# Replacements in an antibody Fv against a Bifidobacterium MarR regulator

The target was a putative MarR family transcriptional regulator from Bifidobacterium.

Target sequence: MDVKEVIDRSYDVWFGMNHFYEEWAKSHGMTDNTLMIFYVISSIGPDVTPRMIIDKLHLPKQTVTSTLNVMEGKGYITRETSPHSGREKVIRLTDYGQGISDSVLAQLYEMESGAYSQLSPEERDEFTRINQKLLDLLHLD

Starting Fv, numbered sequentially along each chain: VH: QITLKESGPTLVKPTQTLTLTCTVSGFSLTLFDIHWIRQPPGKALEWLGVIFLSGRTYYNAAFMSRLTITKDNSKNQVVLTMNNMDPVDTATYYCARILGLLLPFDYWGQGTLVTVSS VL: DIQMTQSPSSLSASVGDRVTITCKASQDINDFLAWYQQKPGKAPKLLIYDADTRYTGVPDRFSGSGYGTDFTFTISSLQPEDIATYFCQQYFNGKFTFGQGTKLEIK

Computed backbone of the complex, before any changes:
Amino acid sequence: MDVKEVIDRSYDVWFGMNHFYEEWAKSHGMTDNTLMIFYVISSIGPDVTPRMIIDKLHLPKQTVTSTLNVMEGKGYITRETSPHSGREKVIRLTDYGQGISDSVLAQLYEMESGAYSQLSPEERDEFTRINQKLLDLLHLD
Amino acid sequence: QITLKESGPTLVKPTQTLTLTCTVSGFSLTLFDIHWIRQPPGKALEWLGVIFLSGRTYYNAAFMSRLTITKDNSKNQVVLTMNNMDPVDTATYYCARILGLLLPFDYWGQGTLVTVSS
Amino acid sequence: DIQMTQSPSSLSASVGDRVTITCKASQDINDFLAWYQQKPGKAPKLLIYDADTRYTGVPDRFSGSGYGTDFTFTISSLQPEDIATYFCQQYFNGKFTFGQGTKLEIK
């Protein structure tokens, strides 16, 4: 398979993946951005700033800000003054938000595990290796 | 087939503790949250609380001082305990599962009528 | 708490009629509103969520609309099996509240 064909097929897979996750998040009562923010807070929290979320997700500041506003309005998060920045607040899950986060991330893991477990061990190893190698190659220039 | 079924006493005396058990089938309590809702005769439904798949709970502030929800994932059971019952607590009690997080309830138990009287 | 005011409290209509029920929230709940059907002695069944999205398997004669505080539930052509009580629920925040219901009867 030549380089041009690999690139074209990779876009098709990427578009399909994006659409799948958008629909999956919607079927769970949230946007994919909200889902990913729950994921980031779980991964690096509990004291996460909006800047840390932007840096991890590589999303526009305005997108993260608007998503956090919706999450706060729904009672999932609160914003508290950061000890390191008088202007940038720390994001914390409420008790309700923590319950929602735990539930959706467990369901996400179950869905993804259902798919990944159908790959052979060799396919899973190659998938992670090749994707990481490509990411590293893209960063060289 | 997804089912939820409430079981427990149908008559409780004032000041006593109510214990109801929700037995689920067709899905795992490790993957779904369970809510308790009640309906007094002729009145609107009242949400009581949730036990999340993690075991964390969140209760309606109006009931939180007398309400405890627990679960046993291996037995497919969720247990509601409500202390200090009063005649105004007479209602049909339901357990329910949400459609997905942040969505409303897609599966309900049949409900059990609990009467609180001397 | 967010209060849900539903009207009318009861309604009588003929088979084939268009039926409309309304629900008003005491504050803006965006589109986080569901509609349920409840038959006597039975548990509620979900019909509509996110104000206008039909739940799986719900006939297309059932519909919903609205945003913010004012919501409408419609049965486009009433069927005999639609005799029930209908009520709304808000899920904007973690403290769910319900309308008192509209009892629907067929003439």

All structures and binding effects described here were predicted by computation, not measured.

## Step 1. VL F32D

VL Phe32, in CDR-L1, rested against target Lys74 and was replaced by aspartate. Computed binding went up sharply, and this variant became the working design. VL Asp32 formed a salt bridge with the lysine, suggesting that a complementary charge suited it better than an aromatic ring. VL Asn93 also reached that lysine, and VH Leu101 reached target His28.

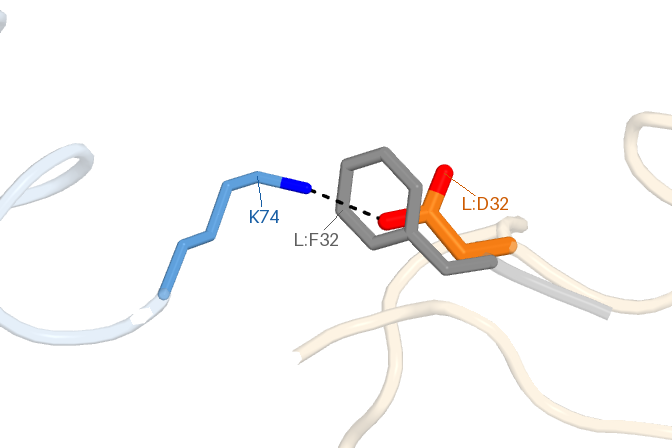
VL F32D beside target Lys74, with the old side chain gray, the new one orange and the target blue. Here and below, any dashes link polar atoms that lie close in one sampled model; only those that persist from model to model count as bonds in the text.

## Step 2. VH L101F

Phenylalanine replaced VH Leu101, a CDR-H3 residue touching target His28, Ile100, Ser103 and Val104. The replacement was predicted to be tolerated, without gain, and was not kept. The ring reached target Gln107 but left Ile100, apparently an even trade.

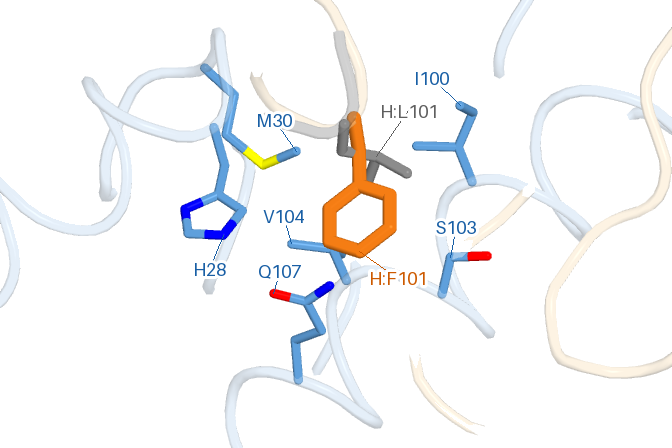
VH L101F among target His28, Ile100, Ser103, Val104 and Gln107.

## Step 3. VH L102I

VH Leu102 in CDR-H3 contacted target Gly29, Met30, Tyr76 and Ile100 and shared a backbone hydrogen bond with His28. With isoleucine, computed binding held about level, and leucine stayed. The isomer retained only target Gly29 and Ile100. A new salt bridge between VH Arg56 and target Asp95 may have offset the losses.

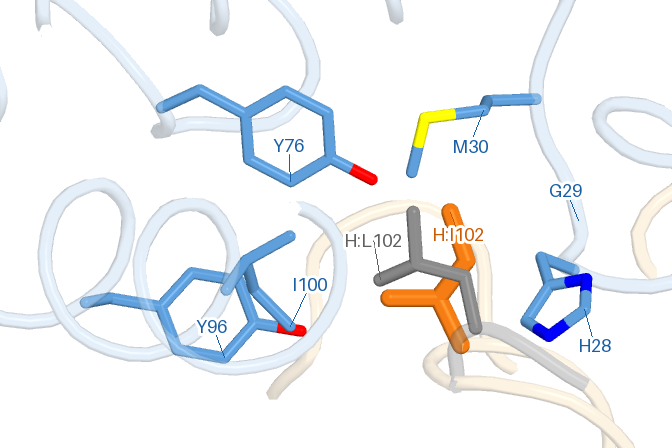
VH L102I with target His28, Gly29, Met30, Tyr76 and Ile100.

## Step 4. VH Y58M and VH L101H

Methionine replaced VH Tyr58, which met target Tyr96 from CDR-H2, and histidine replaced VH Leu101 beside target His28, Ile100, Ser103 and Val104. The pair underperformed in silico and was dropped. Methionine still touched target Tyr96, while histidine hydrogen-bonded to Gln107 but left His28. VH Phe52 lost target Ile100, and VH Leu102 lost its backbone hydrogen bond. Looser packing may have outweighed the new polar contact, though neither replacement was tested alone.

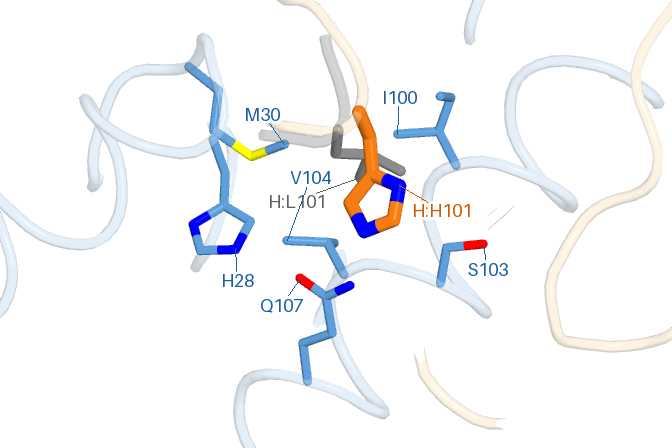
VH L101H among target His28, Ile100, Ser103, Val104 and Gln107.

## Step 5. VH R56T

VH Arg56, lying against target Gln98 in CDR-H2, was changed to threonine. The variant came out behind in the prediction, so arginine remained. Threonine only grazed target Asp95, probably lacking the reach and positive charge to engage it. New contacts from VH Leu103 to target Ser27 and His28 did not compensate.

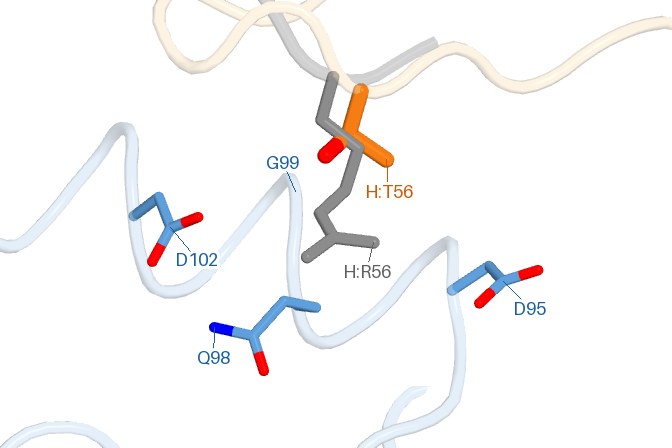
VH R56T near target Asp95, Gln98, Gly99 and Asp102.

## Step 6. VL N93D

Aspartate replaced VL Asn93, a CDR-L3 residue touching target Lys74. Computed binding went down, and the replacement was discarded. The aspartate formed no salt bridge and merely brushed target Tyr96, while VH Leu102 lost target Met30. With the lysine already paired to VL Asp32, another carboxylate may have shed water without finding a partner.

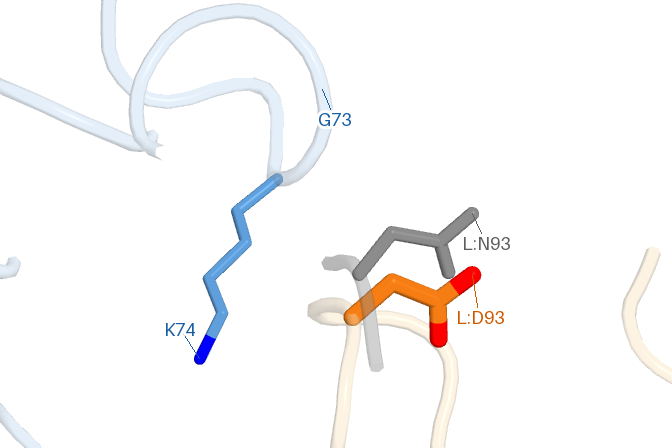
VL N93D beside target Gly73 and Lys74.

## Step 7. VH F52N

VH Phe52 in CDR-H2 covered target Tyr96, Gly99 and Ile100. Its replacement by asparagine was predicted to be severely damaging and was rejected. The complex could not be modelled reliably, so the new contacts were unknown. A small amide probably could not fill the hydrophobic patch that glycine leaves open on the target helix.

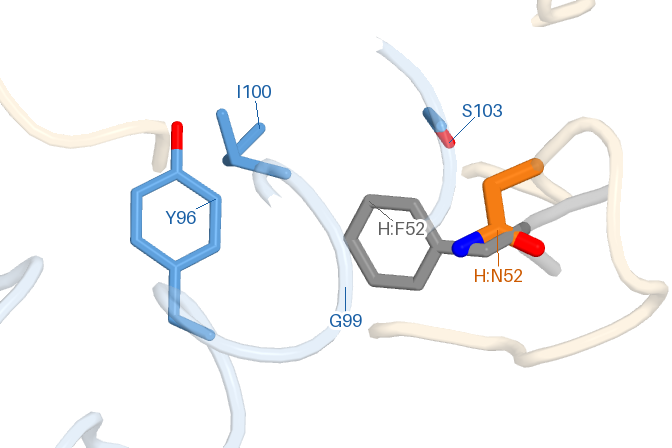
The VH F52N site with target Tyr96, Gly99 and Ile100.

## Step 8. VH Y58R and VL D32S

Arginine replaced VH Tyr58, the neighbor of target Tyr96, and serine replaced VL Asp32, the salt-bridge partner of target Lys74. This combination came out far behind in the prediction and was abandoned. No dependable binding geometry emerged. Loss of the charge pair, the aromatic contact or both could have been responsible.

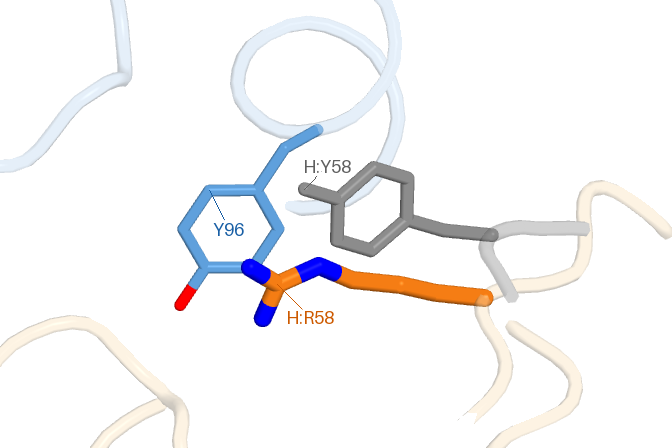
The VH Y58R site with target Tyr96.

## Step 9. VH Y58W

VH Tyr58, still against target Tyr96, was exchanged for tryptophan. The variant performed comparably in silico, and tyrosine was retained. The indole touched target Asp95 as well as Tyr96, and VH Arg56 formed a salt bridge with that aspartate. Either aromatic seemed sufficient, with the added contacts bringing no evident benefit.

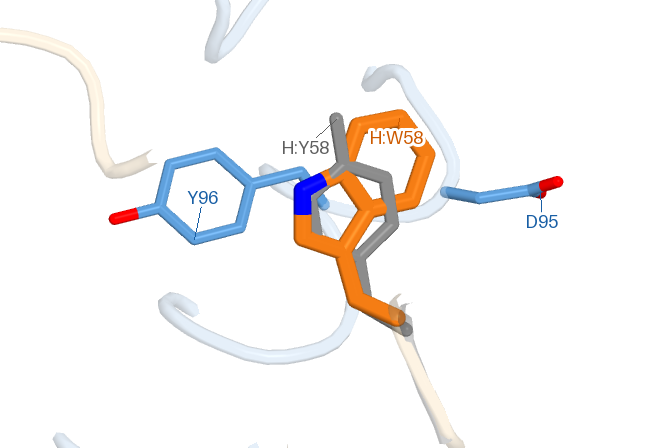
VH Y58W beside target Asp95 and Tyr96.

## Step 10. VH F52W

Tryptophan replaced VH Phe52 over target Tyr96, Gly99 and Ile100. Computed binding fell, leaving the working design unchanged. The larger ring kept target Tyr96 and Gly99 but lost Ile100. Together with step 7, this suggested that the patch required the proper size as well as hydrophobicity.

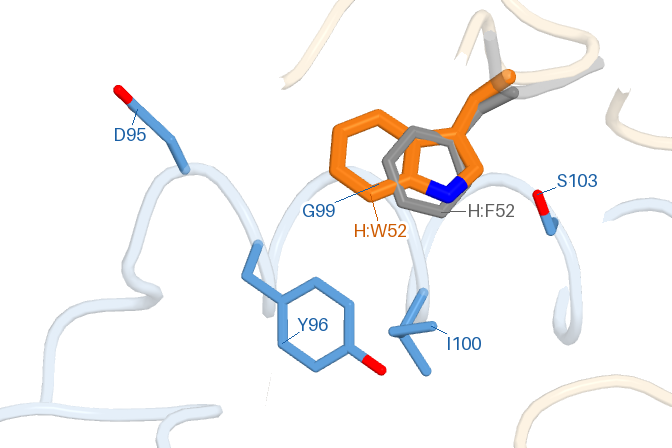
VH F52W with target Tyr96, Gly99 and Ile100.

## Step 11. VL F92Y

VL Phe92 in CDR-L3 leaned on target Lys74 and was changed to tyrosine. The prediction put the two designs roughly level, and phenylalanine stayed. Tyrosine made the same contact, its hydroxyl apparently adding nothing useful.

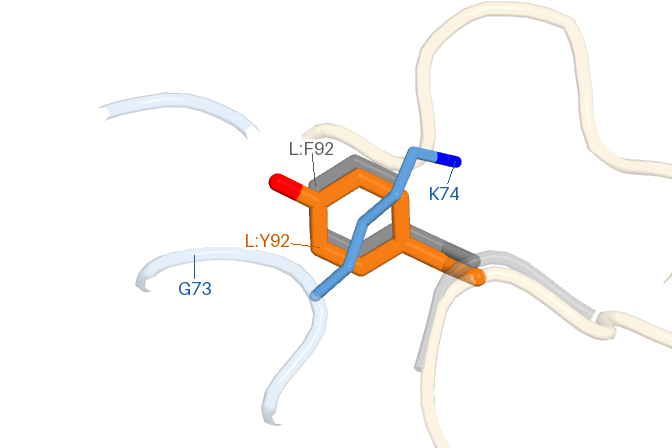
VL F92Y beside target Gly73 and Lys74.

## Step 12. VL G94F

Phenylalanine replaced VL Gly94, a CDR-L3 residue in marginal contact with target Lys74 and Tyr96. This was predicted to be damaging and was not adopted. The ring reached target Gly75 and Tyr96, but VH Leu102 lost target Met30. The added bulk may have shifted the interface, or the loop may have needed glycine's backbone freedom.

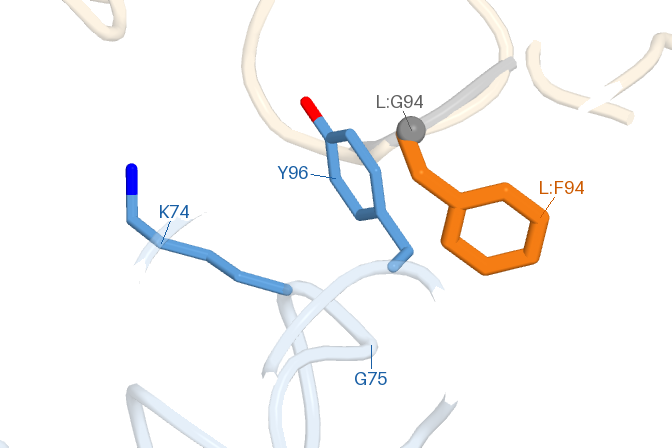
VL G94F near target Lys74, Gly75 and Tyr96.

## Step 13. VH L101G and VL F92P

Glycine replaced VH Leu101, which touched target His28, Ile100, Ser103 and Val104, and proline replaced VL Phe92 beside target Lys74. Computed binding changed little, and neither was carried forward. Glycine only skimmed target His28 and Gln107, while proline kept the lysine contact. Neither original side chain appeared essential, although a salt bridge from VH Arg56 to target Asp95 and a contact from VH Leu103 to target Ser27 may have compensated.

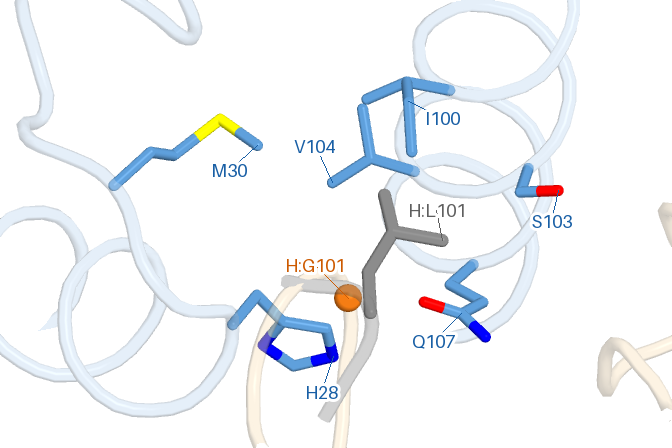
VH L101G among target His28, Ile100, Ser103, Val104 and Gln107.

## Step 14. VH L53V and VH L101F

VH Leu53 in CDR-H2, against target Ser103 and Ala106, became valine, while VH Leu101, beside target His28, Ile100, Ser103 and Val104, became phenylalanine. The pair outperformed the working design in silico and succeeded it. Valine touched target Ser103 and made a backbone hydrogen bond to it. Phenylalanine repeated its step 2 contacts and added a backbone hydrogen bond with target His28. VH Ser54 hydrogen-bonded to target Asp102, and VH Arg56 formed its salt bridge with target Asp95. Because VH L101F alone had been neutral, the gain seemed to require the valine, alone or in combination. Its shorter side chain perhaps let CDR-H2 settle closer to the helix.

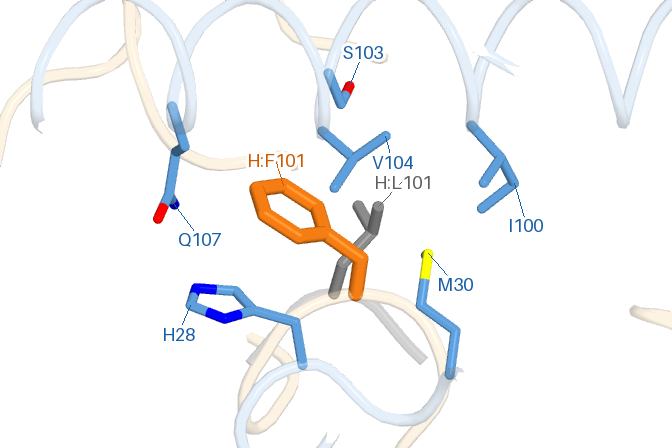
VH L101F with target His28, Ser103, Val104 and Gln107.

## Step 15. VL F92W

Tryptophan replaced VL Phe92 next to target Lys74. The change was predicted to be tolerated but no better, and was set aside. It kept that contact and added a backbone hydrogen bond to the lysine, while VH Leu102 lost its bond to target His28. These effects may have cancelled.

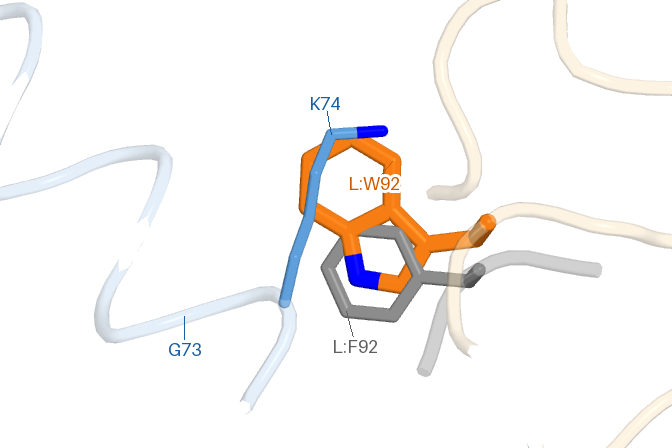
VL F92W beside target Gly73 and Lys74.

## Step 16. VH S54K

VH Ser54 in CDR-H2, hydrogen-bonded to target Asp102, was changed to lysine. The variant came out ahead in the prediction and became the working design. Lysine lay against the aspartate without a hydrogen bond or salt bridge. VH Val53 gained contact with target Asp102 and VH Leu31 with target Ala106, though VH Leu102 lost its backbone bond. Added packing and longer-range charge attraction could explain the gain.

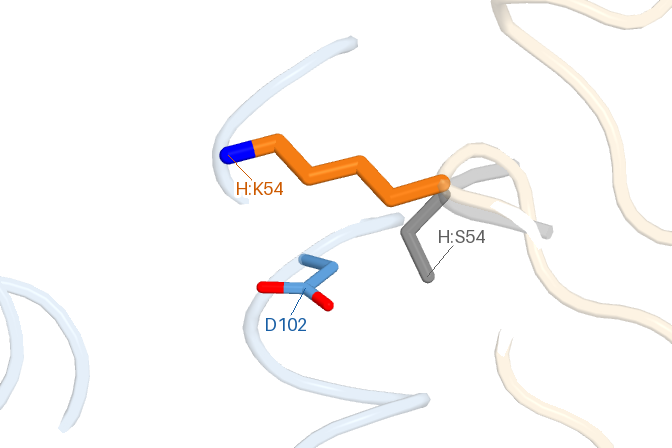
VH S54K beside target Asp102.

## Step 17. VL Y91A and VL F92L

In CDR-L3, alanine replaced VL Tyr91, which had no persistent target contact, and leucine replaced VL Phe92, which touched target Gly73 and Lys74. Computed binding went down, and both were discarded. Neither new residue consistently engaged the target, although VL Asn93 hydrogen-bonded to the backbone of target Gly75. Since VL position 92 had tolerated varied residues, the tyrosine may have supported the loop, but the lost lysine contact could also have mattered.

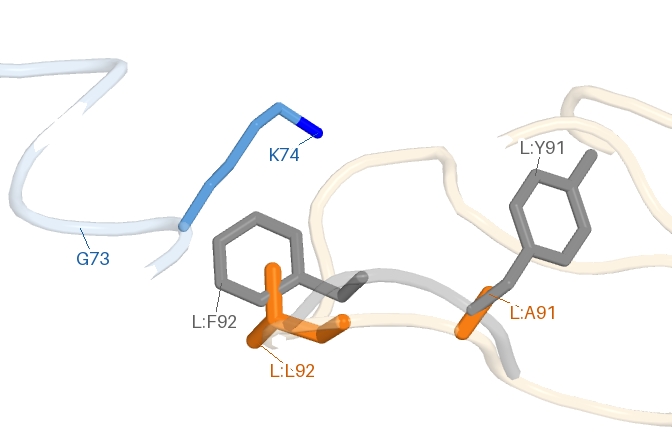
VL Y91A and VL F92L near target Gly73 and Lys74.

## The final design and what the predictions favored

The best design, from step 16, combined VL F32D with VH L53V, S54K and L101F, and came out far ahead of the starting Fv in the prediction.

Final sequence: VH: QITLKESGPTLVKPTQTLTLTCTVSGFSLTLFDIHWIRQPPGKALEWLGVIFVKGRTYYNAAFMSRLTITKDNSKNQVVLTMNNMDPVDTATYYCARILGFLLPFDYWGQGTLVTVSS VL: DIQMTQSPSSLSASVGDRVTITCKASQDINDDLAWYQQKPGKAPKLLIYDADTRYTGVPDRFSGSGYGTDFTFTISSLQPEDIATYFCQQYFNGKFTFGQGTKLEIK

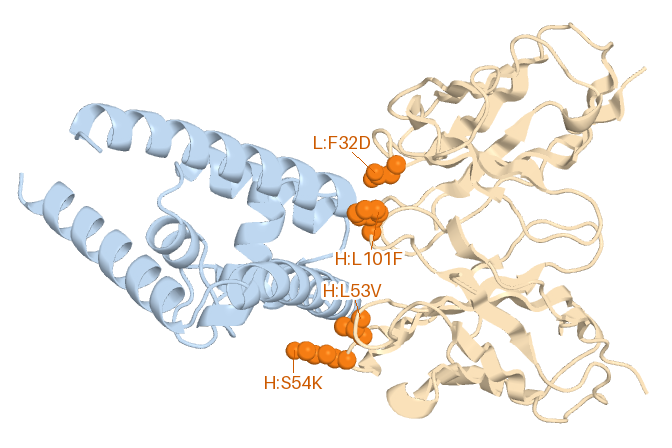
The final complex, with the target pale blue, the Fv pale orange and the replaced side chains as orange spheres.

The predictions favored a fitted hydrophobic center bordered by complementary charges. Phenylalanine at VH 52 covered target Tyr96, Gly99 and Ile100, supported by an aromatic at VH 58 and a branched aliphatic residue at VH 102. Around these, the preferred residues were aspartate at VL 32 for target Lys74, arginine at VH 56 for target Asp95 and lysine at VH 54 near target Asp102. Compact valine at VH 53 was favored alongside phenylalanine at VH 101. VH Leu31 and VH Asp33 supplied hydrogen bonds to target Gln107 and Ser103, respectively, but were never varied.

VH 101 and VL 92 accepted very different side chains. The predictions disfavored a small polar or oversized residue at VH 52, a short neutral one at VH 56, another acid at VL 93 and bulk at VL 94. Removing the aromatics at VH 58 or VL 91 was also unfavorable, although each was examined only alongside another replacement.